The target is proteasome assembly chaperone 4 from Apinae.

Target sequence: MENQSEEMVKSQCDLKFHEFMAQIGDLSIVYHMIKMEDSLYVWVGNYNDNTMNDLSFAIKSPYEKEPVTTKIMGSIFNDCSSNLAKRLSKKLSMPVYISFNIFNLNNLSLLLIEKRLRDELNLHPDFLI

Starting binder sequence: MHFVTLLRLIRRVKEGEATPEEIEELYEARDEANAEDPDSPYAKLVELFMSELEDYIEEEEENQ

Predicted complex (target, then binder):
């Protein structure tokens, strides 16, 4: 008779959270992923860092081959977050916000940090649904 | 409050693990960010996350 409260709880919140860490060379990197109803936010930074100093956004456009990107906060000469947002938005077909709160990385570390994120998303496909 | 602390607080509220005091801290952080600069990226991200959280708990925006 009165056991239907479970169904209402399942339909009421779209936010999902996934936090994980990776060791990349000497760097201890933390990822905070927040899936919203139709979009994804990712914060990437050193495990001791708790600020937001960088933010980019990307979304696919029906008028262009590559997603449109916008740097919302941070140096326009640091394109790590914009490039990652563009690649993920294209791969996932959804808007993506990226805060890449790590600076002065060499190209190998940057590639490994991005690969680890892609690998984690592949390991948890239900997170994006 | 520091941004990552805010993200973890939002998670705790969504998962039903937050105390009433922690929920009040979340709303205070939103209000402080908006009072300082409602157009800042920080304030806009907080509103983005909180709007989805408030849909979850059926926020009553009308004060009718």
């Amino acid at each position: 008779m009165e056991n239907q409260s479970e169904e209402m709880v399942k339909s009421q919140c779209d936010l999902k959270f996934h936090e994980f860490m990776a060791q990349i060379g000497d760097l201890s990197i933390v990822y905070h992923m927040i899936k919203m109803e139709d979009s994804l936010y990712v914060w990437v930074g050193n495990y001791n860092d708790n600020t937001m100093n960088d933010l980019s956004f990307a979304i696919k456009s029906p008028y262009e081959k590559e997603p449109v990107t916008t740097k919302i906060m941070g140096s326009i000469f640091n394109d790590c977050s914009s490039n990652l947002a563009k690649r993920l938005s294209k791969k996932l077909s959804m808007p993506v916000y990226i805060s890449f709160n790590i600076f002065n990385l060499n190209n190998l570390s940057l590639l490994l940090i991005e690969k680890r994120l892609r690998d984690e998303l592949n390991l948890h496909p239900d997170f994006l649904i | 409050m520091h941004f990552v602390t805010l993200l973890r607080l939002i998670r705790r509220v969504k998962e039903g693990e937050a105390t009433p005091e922690e929920i009040e801290e979340l709303y205070e952080a939103r209000d402080e960010a908006n009072a300082e600069d409602p157009d800042s990226p920080y304030a806009k991200l907080v509103e983005l996350f909180m709007s989805e959280l408030e849909d979850y708990i059926e926020e009553e925006e009308e004060n009718q």

All structures and binding changes described here come from computational prediction, and none has been measured.

## Round 1: Tyr56His

Binder Tyr56, in helix 3, rests against the target's loop residue Cys13. The binder bearing Tyr56His is predicted to outperform the starting design and becomes the current lead. His56 hydrogen-bonds to target Asp14, while binder Lys14 leaves Cys13 and binder Glu52 no longer sits near the like charge of Asp14. The new bond or the eased repulsion could explain the gain.

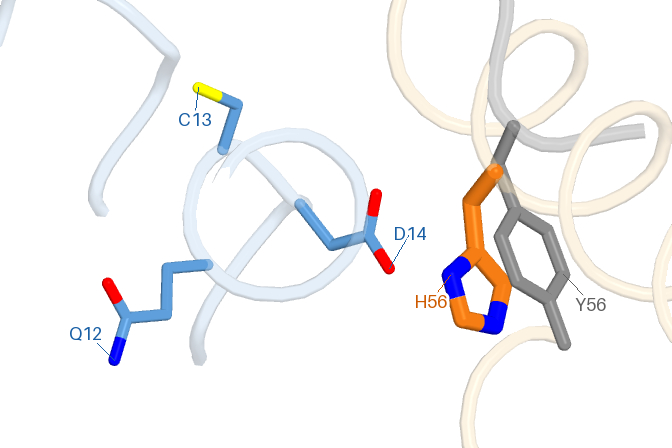
Tyr56His beside target Gln12, Cys13 and Asp14, with the old side chain gray, the new one orange and target residues blue. In every panel, a dashed line is a polar contact in that particular model; the text counts only contacts that most of the models share.

## Round 2: Tyr42Met

Binder Tyr42, also in helix 3, leans on target Met52. Taken alone, the Tyr42Met variant is predicted to bind less tightly than the current lead, so Tyr42 stays. Methionine reaches the same partner, leaving the predicted loss unexplained by the contacts.

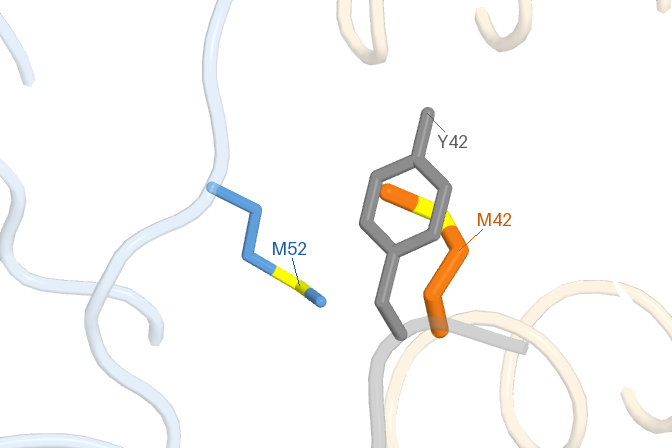
Tyr42Met beside target Met52.

## Round 3: Glu59Arg

Toward the end of helix 3, binder Glu59 only grazes target Lys10 and Ser11. Variant Glu59Arg behaves in the model as an improved binder and takes over as the current lead. Arginine lies against target Cys13 and hydrogen-bonds to its backbone. A long, positive hydrogen-bond donor probably suits this loop, which also carries the acidic Asp14, better than glutamate does.

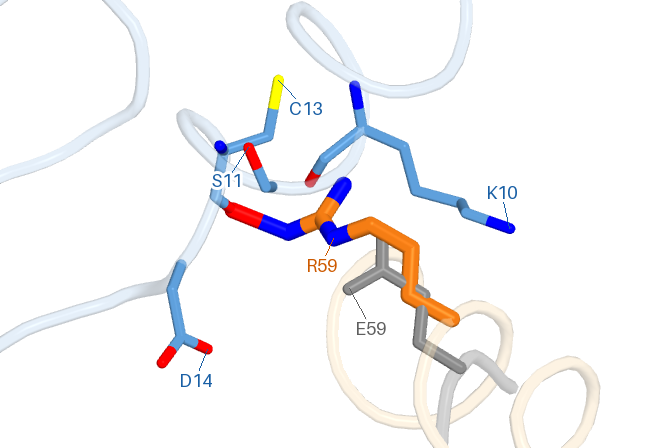
Glu59Arg with target Lys10, Ser11, Cys13 and Asp14.

## Round 4: Leu48Trp

Binder Leu48, in helix 3, sits against target Met36 and Tyr97. If the binder takes on Leu48Trp, its predicted engagement with the target is preserved, and the lead is unchanged. Tryptophan keeps both partners and adds target Ser39, but binder Leu45 loses target Leu55. There seems to be room for a larger hydrophobic group, with no net reward.

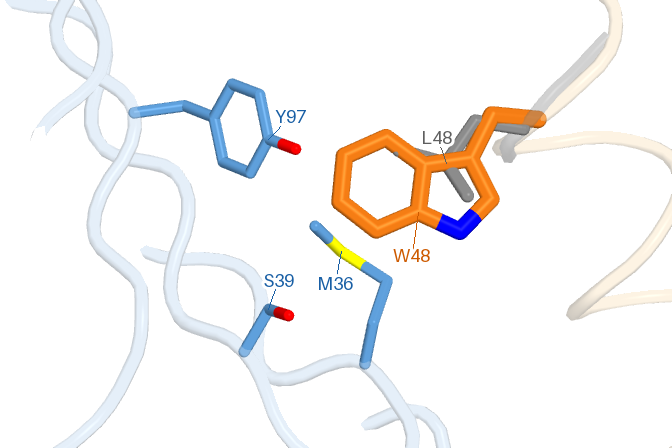
Leu48Trp with target Met36, Ser39 and Tyr97.

## Round 5: Glu52Tyr

Binder Glu52, in helix 3, touches target Leu15 and Met36 and hydrogen-bonds to the backbone of Glu37, despite their like charges. The binder bearing Glu52Tyr is predicted to underperform the current lead and is set aside. Tyrosine contacts target Cys13, Leu15, Met36 and Glu37, shedding both the repulsion and the hydrogen bond. Its rigid ring may be too bulky to sit comfortably between these loops.

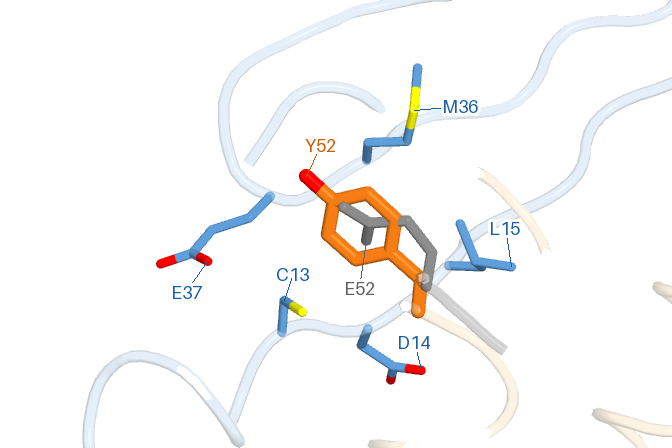
Glu52Tyr among target Cys13, Asp14, Leu15, Met36 and Glu37.

## Round 6: Val4Leu

In helix 1, binder Val4 nestles against target His32, Trp43 and Asn50, sharing a main-chain hydrogen bond with Asn50. On its own, Val4Leu is expected to bind about as tightly as the current lead, which keeps valine. Leucine retains these contacts, although binder Leu7 and Arg8 leave target His32 and Arg8 loses its salt bridge to target Glu19. Either aliphatic side chain apparently serves.

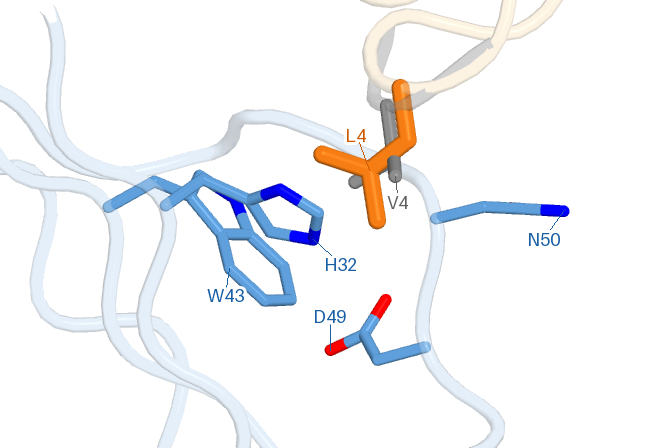
Val4Leu with target His32, Trp43, Asp49 and Asn50.

## Round 7: His56Tyr

Binder His56 hydrogen-bonds to target Asp14, and this substitution restores the original tyrosine. Variant His56Tyr is modelled as equivalent to the current lead, and histidine stays. Tyrosine now lies against Asp14 without the hydrogen bond. Histidine's advantage in round 1 therefore seems to depend on context, perhaps fading once Arg59 holds the same loop.

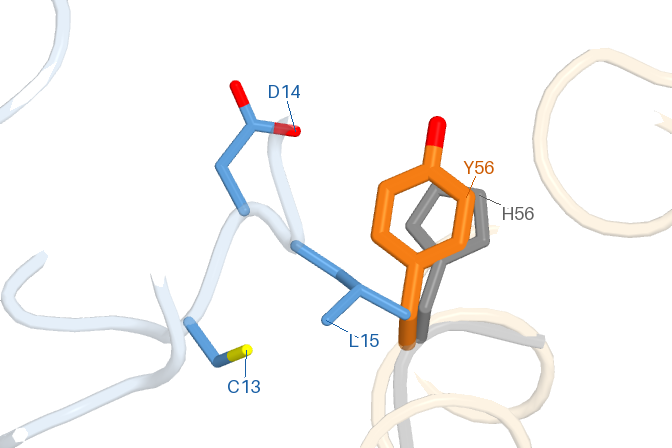
His56Tyr near target Cys13, Asp14 and Leu15.

## Round 8: Phe49Gly

Binder Phe49 projects from helix 3 onto the target's strand residues Ile34, Met36 and Tyr41. With Phe49Gly, predicted engagement is severely impaired, and the substitution is dropped. The model cannot place this variant on the target with any certainty, so there are no new contacts to interpret. Glycine probably leaves a hole in the hydrophobic heart of the interface and may also destabilize the helix.

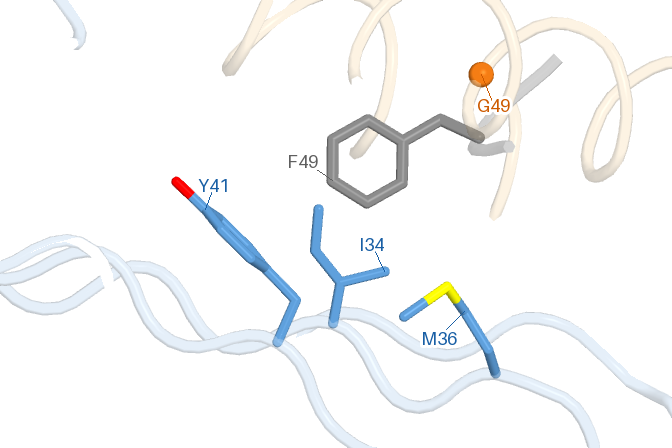
Phe49Gly laid onto the earlier design's pose, with target Ile34, Met36 and Tyr41.

## Round 9: Arg11Gln

Binder Arg11, in helix 1, lies against target Phe17; its initial salt bridge to target Glu19 is already absent. The binder bearing Arg11Gln is predicted to perform like the current lead, which stands. Glutamine keeps the Phe17 contact, while binder Arg8 slips off target His32. The side chain's aliphatic stem seems to matter more here than its charge.

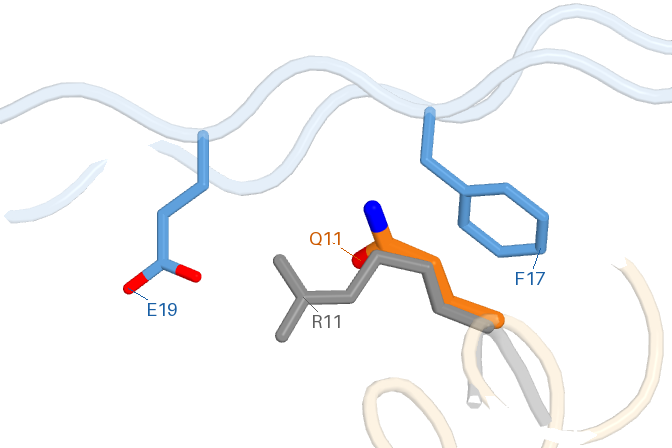
Arg11Gln with target Phe17 and Glu19.

## Round 10: His2Glu and Leu45Met

Binder His2, in the N-terminal loop, touches target Asn50, and binder Leu45, in helix 3, meets target Tyr41 and Leu55. The variant combining His2Glu and Leu45Met is predicted to bind more tightly than the current lead, and both substitutions are carried forward. Glu2 stays against Asn50, while Met45 keeps leucine's partners and adds target Tyr97. Binder Phe3, Leu7 and Tyr42 lose contact with target Thr51, His32 and Met52, respectively. Methionine's flexible reach is a plausible reason for the predicted gain, but neither substitution is tested alone.

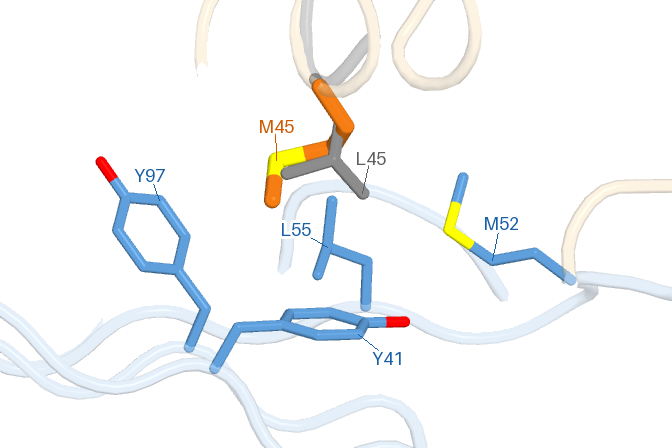
Leu45Met with target Tyr41, Met52, Leu55 and Tyr97.

## Round 11: Phe3Met

At the start of helix 1, binder Phe3 contacts target Tyr41, Trp43 and Met52 and forms a main-chain hydrogen bond with Asn50. Variant Phe3Met behaves in the prediction much like the current lead and is not adopted. Methionine keeps Met52 and the hydrogen bond but loses the aromatic partners. Binder Leu7 now reaches target Tyr41 and binder Thr5 hydrogen-bonds to Asn50, which may compensate. Meanwhile binder Glu2 nears the like-charged target Asp49, and binder Arg8 leaves target His32.

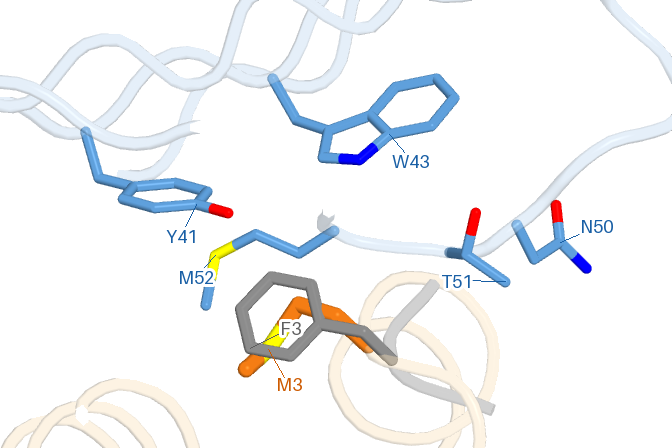
Phe3Met with target Tyr41, Trp43, Asn50, Thr51 and Met52.

## Round 12: Glu2Gln

Binder Glu2 rests on target Asn50. If the binder takes on Glu2Gln, its modelled engagement will likely be preserved, so Glu2 remains. Glutamine makes the same contact, suggesting that the negative charge introduced in round 10 is dispensable.

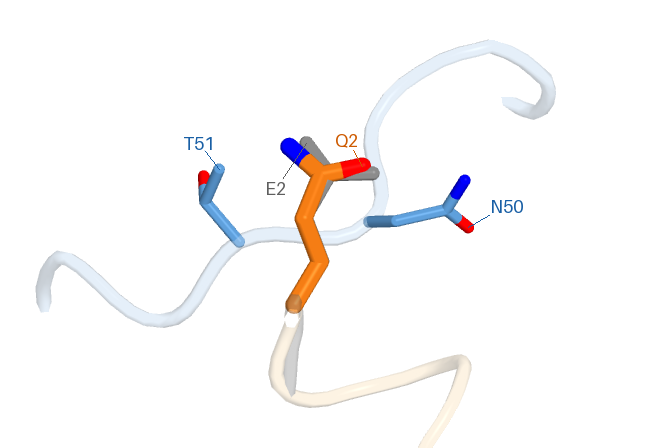
Glu2Gln beside target Asn50 and Thr51.

## Round 13: Phe49Trp

Binder Phe49 covers target Ile34, Met36 and Tyr41. The binder bearing Phe49Trp is predicted to fall short of the current lead, and phenylalanine stays. Tryptophan meets the same residues, but binder Leu7 trades target Ile34 for His32 and binder Leu48 loses target Tyr97. Binder Phe3 and Tyr42 regain target Thr51 and Met52, respectively. The larger ring probably pushes its neighbors out of place. Given the glycine result, this site appears to need a hydrophobic group of about phenylalanine's size.

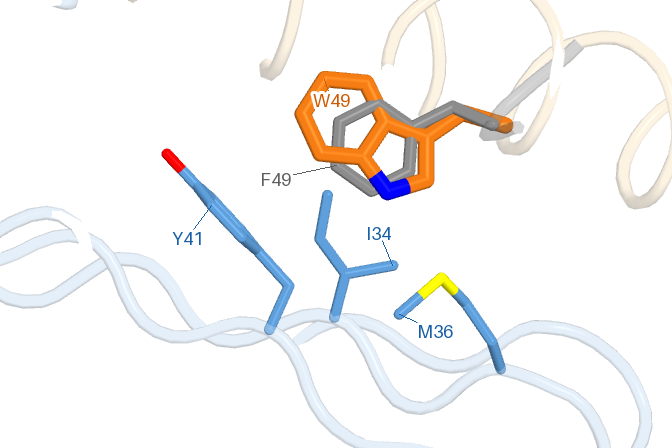
Phe49Trp against target Ile34, Met36 and Tyr41.

## Round 14: Ile10Leu

Binder Ile10, in helix 1, touches target Phe17. Taken alone, Ile10Leu is expected to bind as tightly as the current lead, which is retained. Leucine keeps that contact, and binder Leu7 regains target His32. The aromatic ring seems indifferent to where its partner's side chain branches.

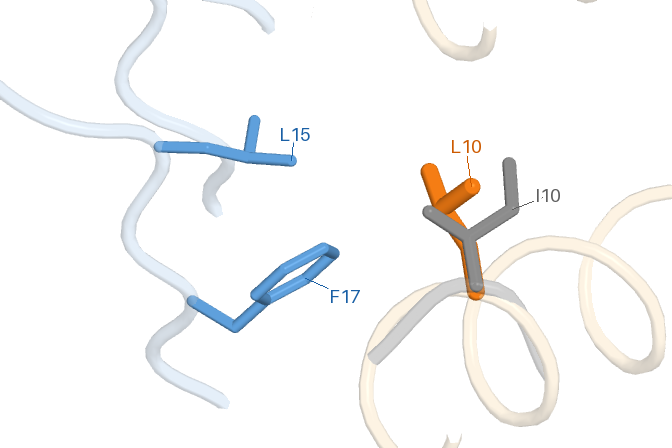
Ile10Leu with target Leu15 and Phe17.

## Round 15: Thr5Glu

Binder Thr5, in helix 1, only brushes target Asn50. Variant Thr5Glu is computed to be an equivalent binder, leaving the lead as it is. Glutamate is just as peripheral, which probably explains why the added charge makes little difference.

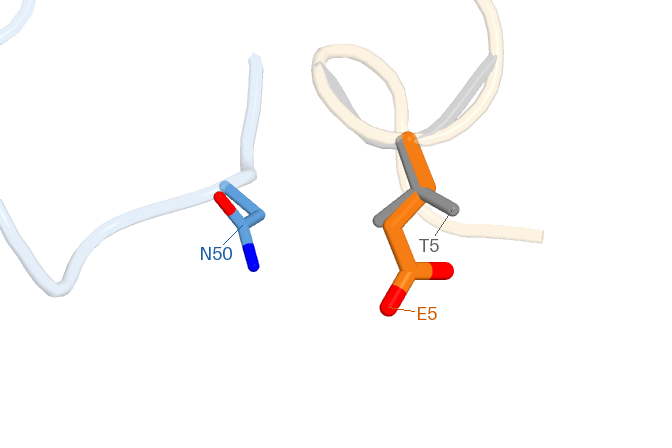
Thr5Glu near target Asn50.

## Round 16: Glu52Ala

Binder Glu52 contacts target Leu15, Met36 and Glu37, still pairing a hydrogen bond to the Glu37 backbone with charge repulsion. With Glu52Ala, predicted engagement holds steady, and the lead keeps glutamate. Alanine touches only Met36, but the repulsion disappears and binder Arg59 forms a salt bridge with target Glu37. These changes may offset the lost contacts. Since alanine also lacks the hydrogen bond, bulk looks the likelier explanation for tyrosine's result in round 5.

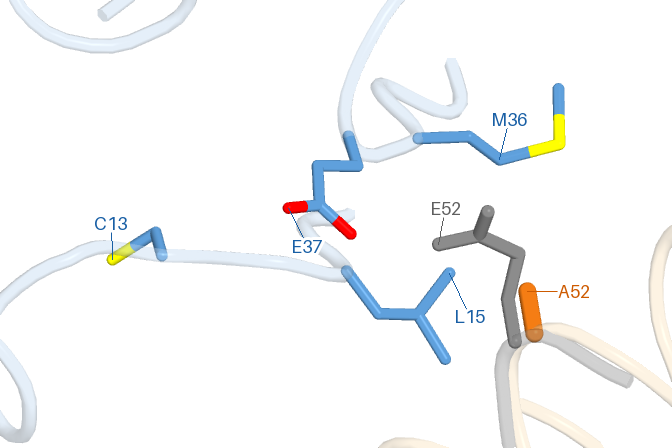
Glu52Ala with target Cys13, Leu15, Met36 and Glu37.

## Round 17: Arg8Asn

Binder Arg8, in helix 1, forms a salt bridge with target Glu19 and lies against His32. The binder bearing Arg8Asn is predicted to match the current lead and does not replace it. The shorter asparagine scarcely reaches either residue. The salt bridge thus seems to add little, consistent with its loss in round 6.

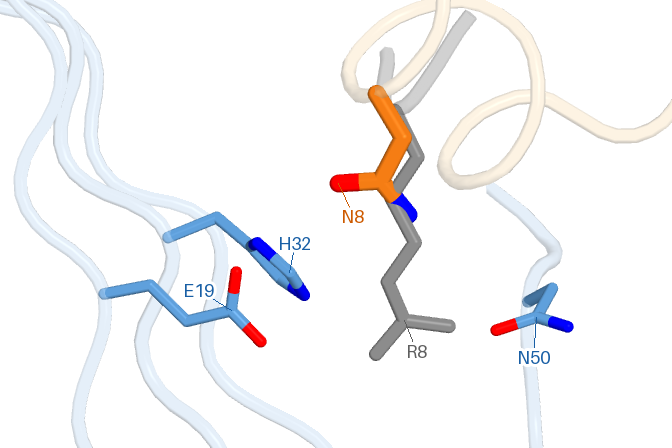
Arg8Asn with target Glu19, His32 and Asn50.

## Round 18: Val4Leu and Met45Thr

Binder Val4 contacts target His32, Trp43 and Asn50, while binder Met45 spans target Tyr41, Leu55 and Tyr97. The variant carrying both Val4Leu and Met45Thr is expected to bind less tightly than the current lead, and neither substitution is kept. Leu4 preserves valine's contacts, but Thr45 gives up methionine's partners and touches only target Met52. Binder Leu7 also loses target Ile34, and binder Arg8 loses target His32. Val4Leu alone was neutral on an earlier lead, so suspicion falls on threonine, which is short, polar and less suited to a helix.

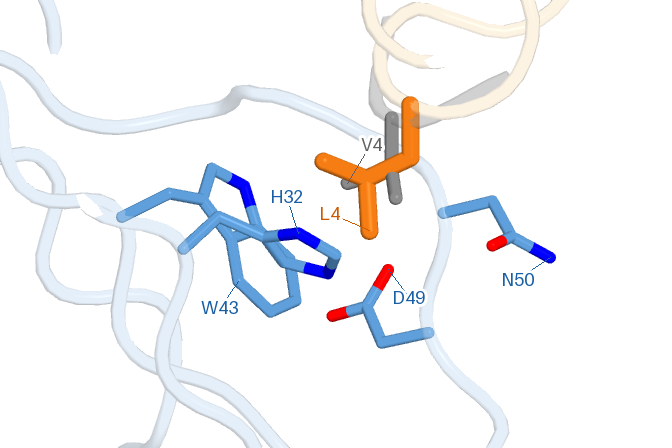
Val4Leu with target His32, Trp43, Asp49 and Asn50.

## What the target wants

The best design is the lead from round 10, carrying His2Glu, Leu45Met, Tyr56His and Glu59Arg. It is predicted to bind far better than the starting design, with a confidently modelled interface.

Final binder sequence: MEFVTLLRLIRRVKEGEATPEEIEELYEARDEANAEDPDSPYAKMVELFMSELEDHIEREEENQ

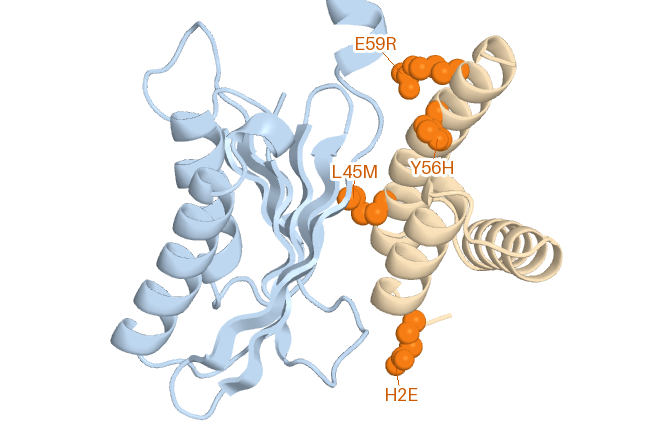
The final complex, with the target pale blue, the binder pale orange and side chains that differ from the start shown as orange spheres.

The predictions favor a well-fitted hydrophobic face on binder helix 3. Position 49 does best with phenylalanine over target Ile34, Met36 and Tyr41. Position 45 appears to want a long nonpolar side chain, such as methionine, reaching target Tyr41, Leu55 and Tyr97. Position 48 accepts leucine or tryptophan, and position 42 prefers tyrosine to methionine.

Helix 1 is more forgiving in the models. Positions 3 and 4 accept alternative hydrophobic side chains while keeping their main-chain hydrogen bonds to target Asn50. Position 10 takes leucine or isoleucine against target Phe17, and the charges at positions 2, 8 and 11 are individually dispensable.

Near the target's Cys13–Asp14 loop, the predictions favor hydrogen-bond donors, with arginine preferred to glutamate at binder position 59 and histidine at 56 helping only in the starting context. Arg59's bond to Cys13 is not evident in the final model, so that particular contact is uncertain.

The changes the predictions argue against are stripping or enlarging Phe49, placing a bulky ring at position 52, swapping Tyr42 for methionine and, probably, putting a short polar residue at position 45.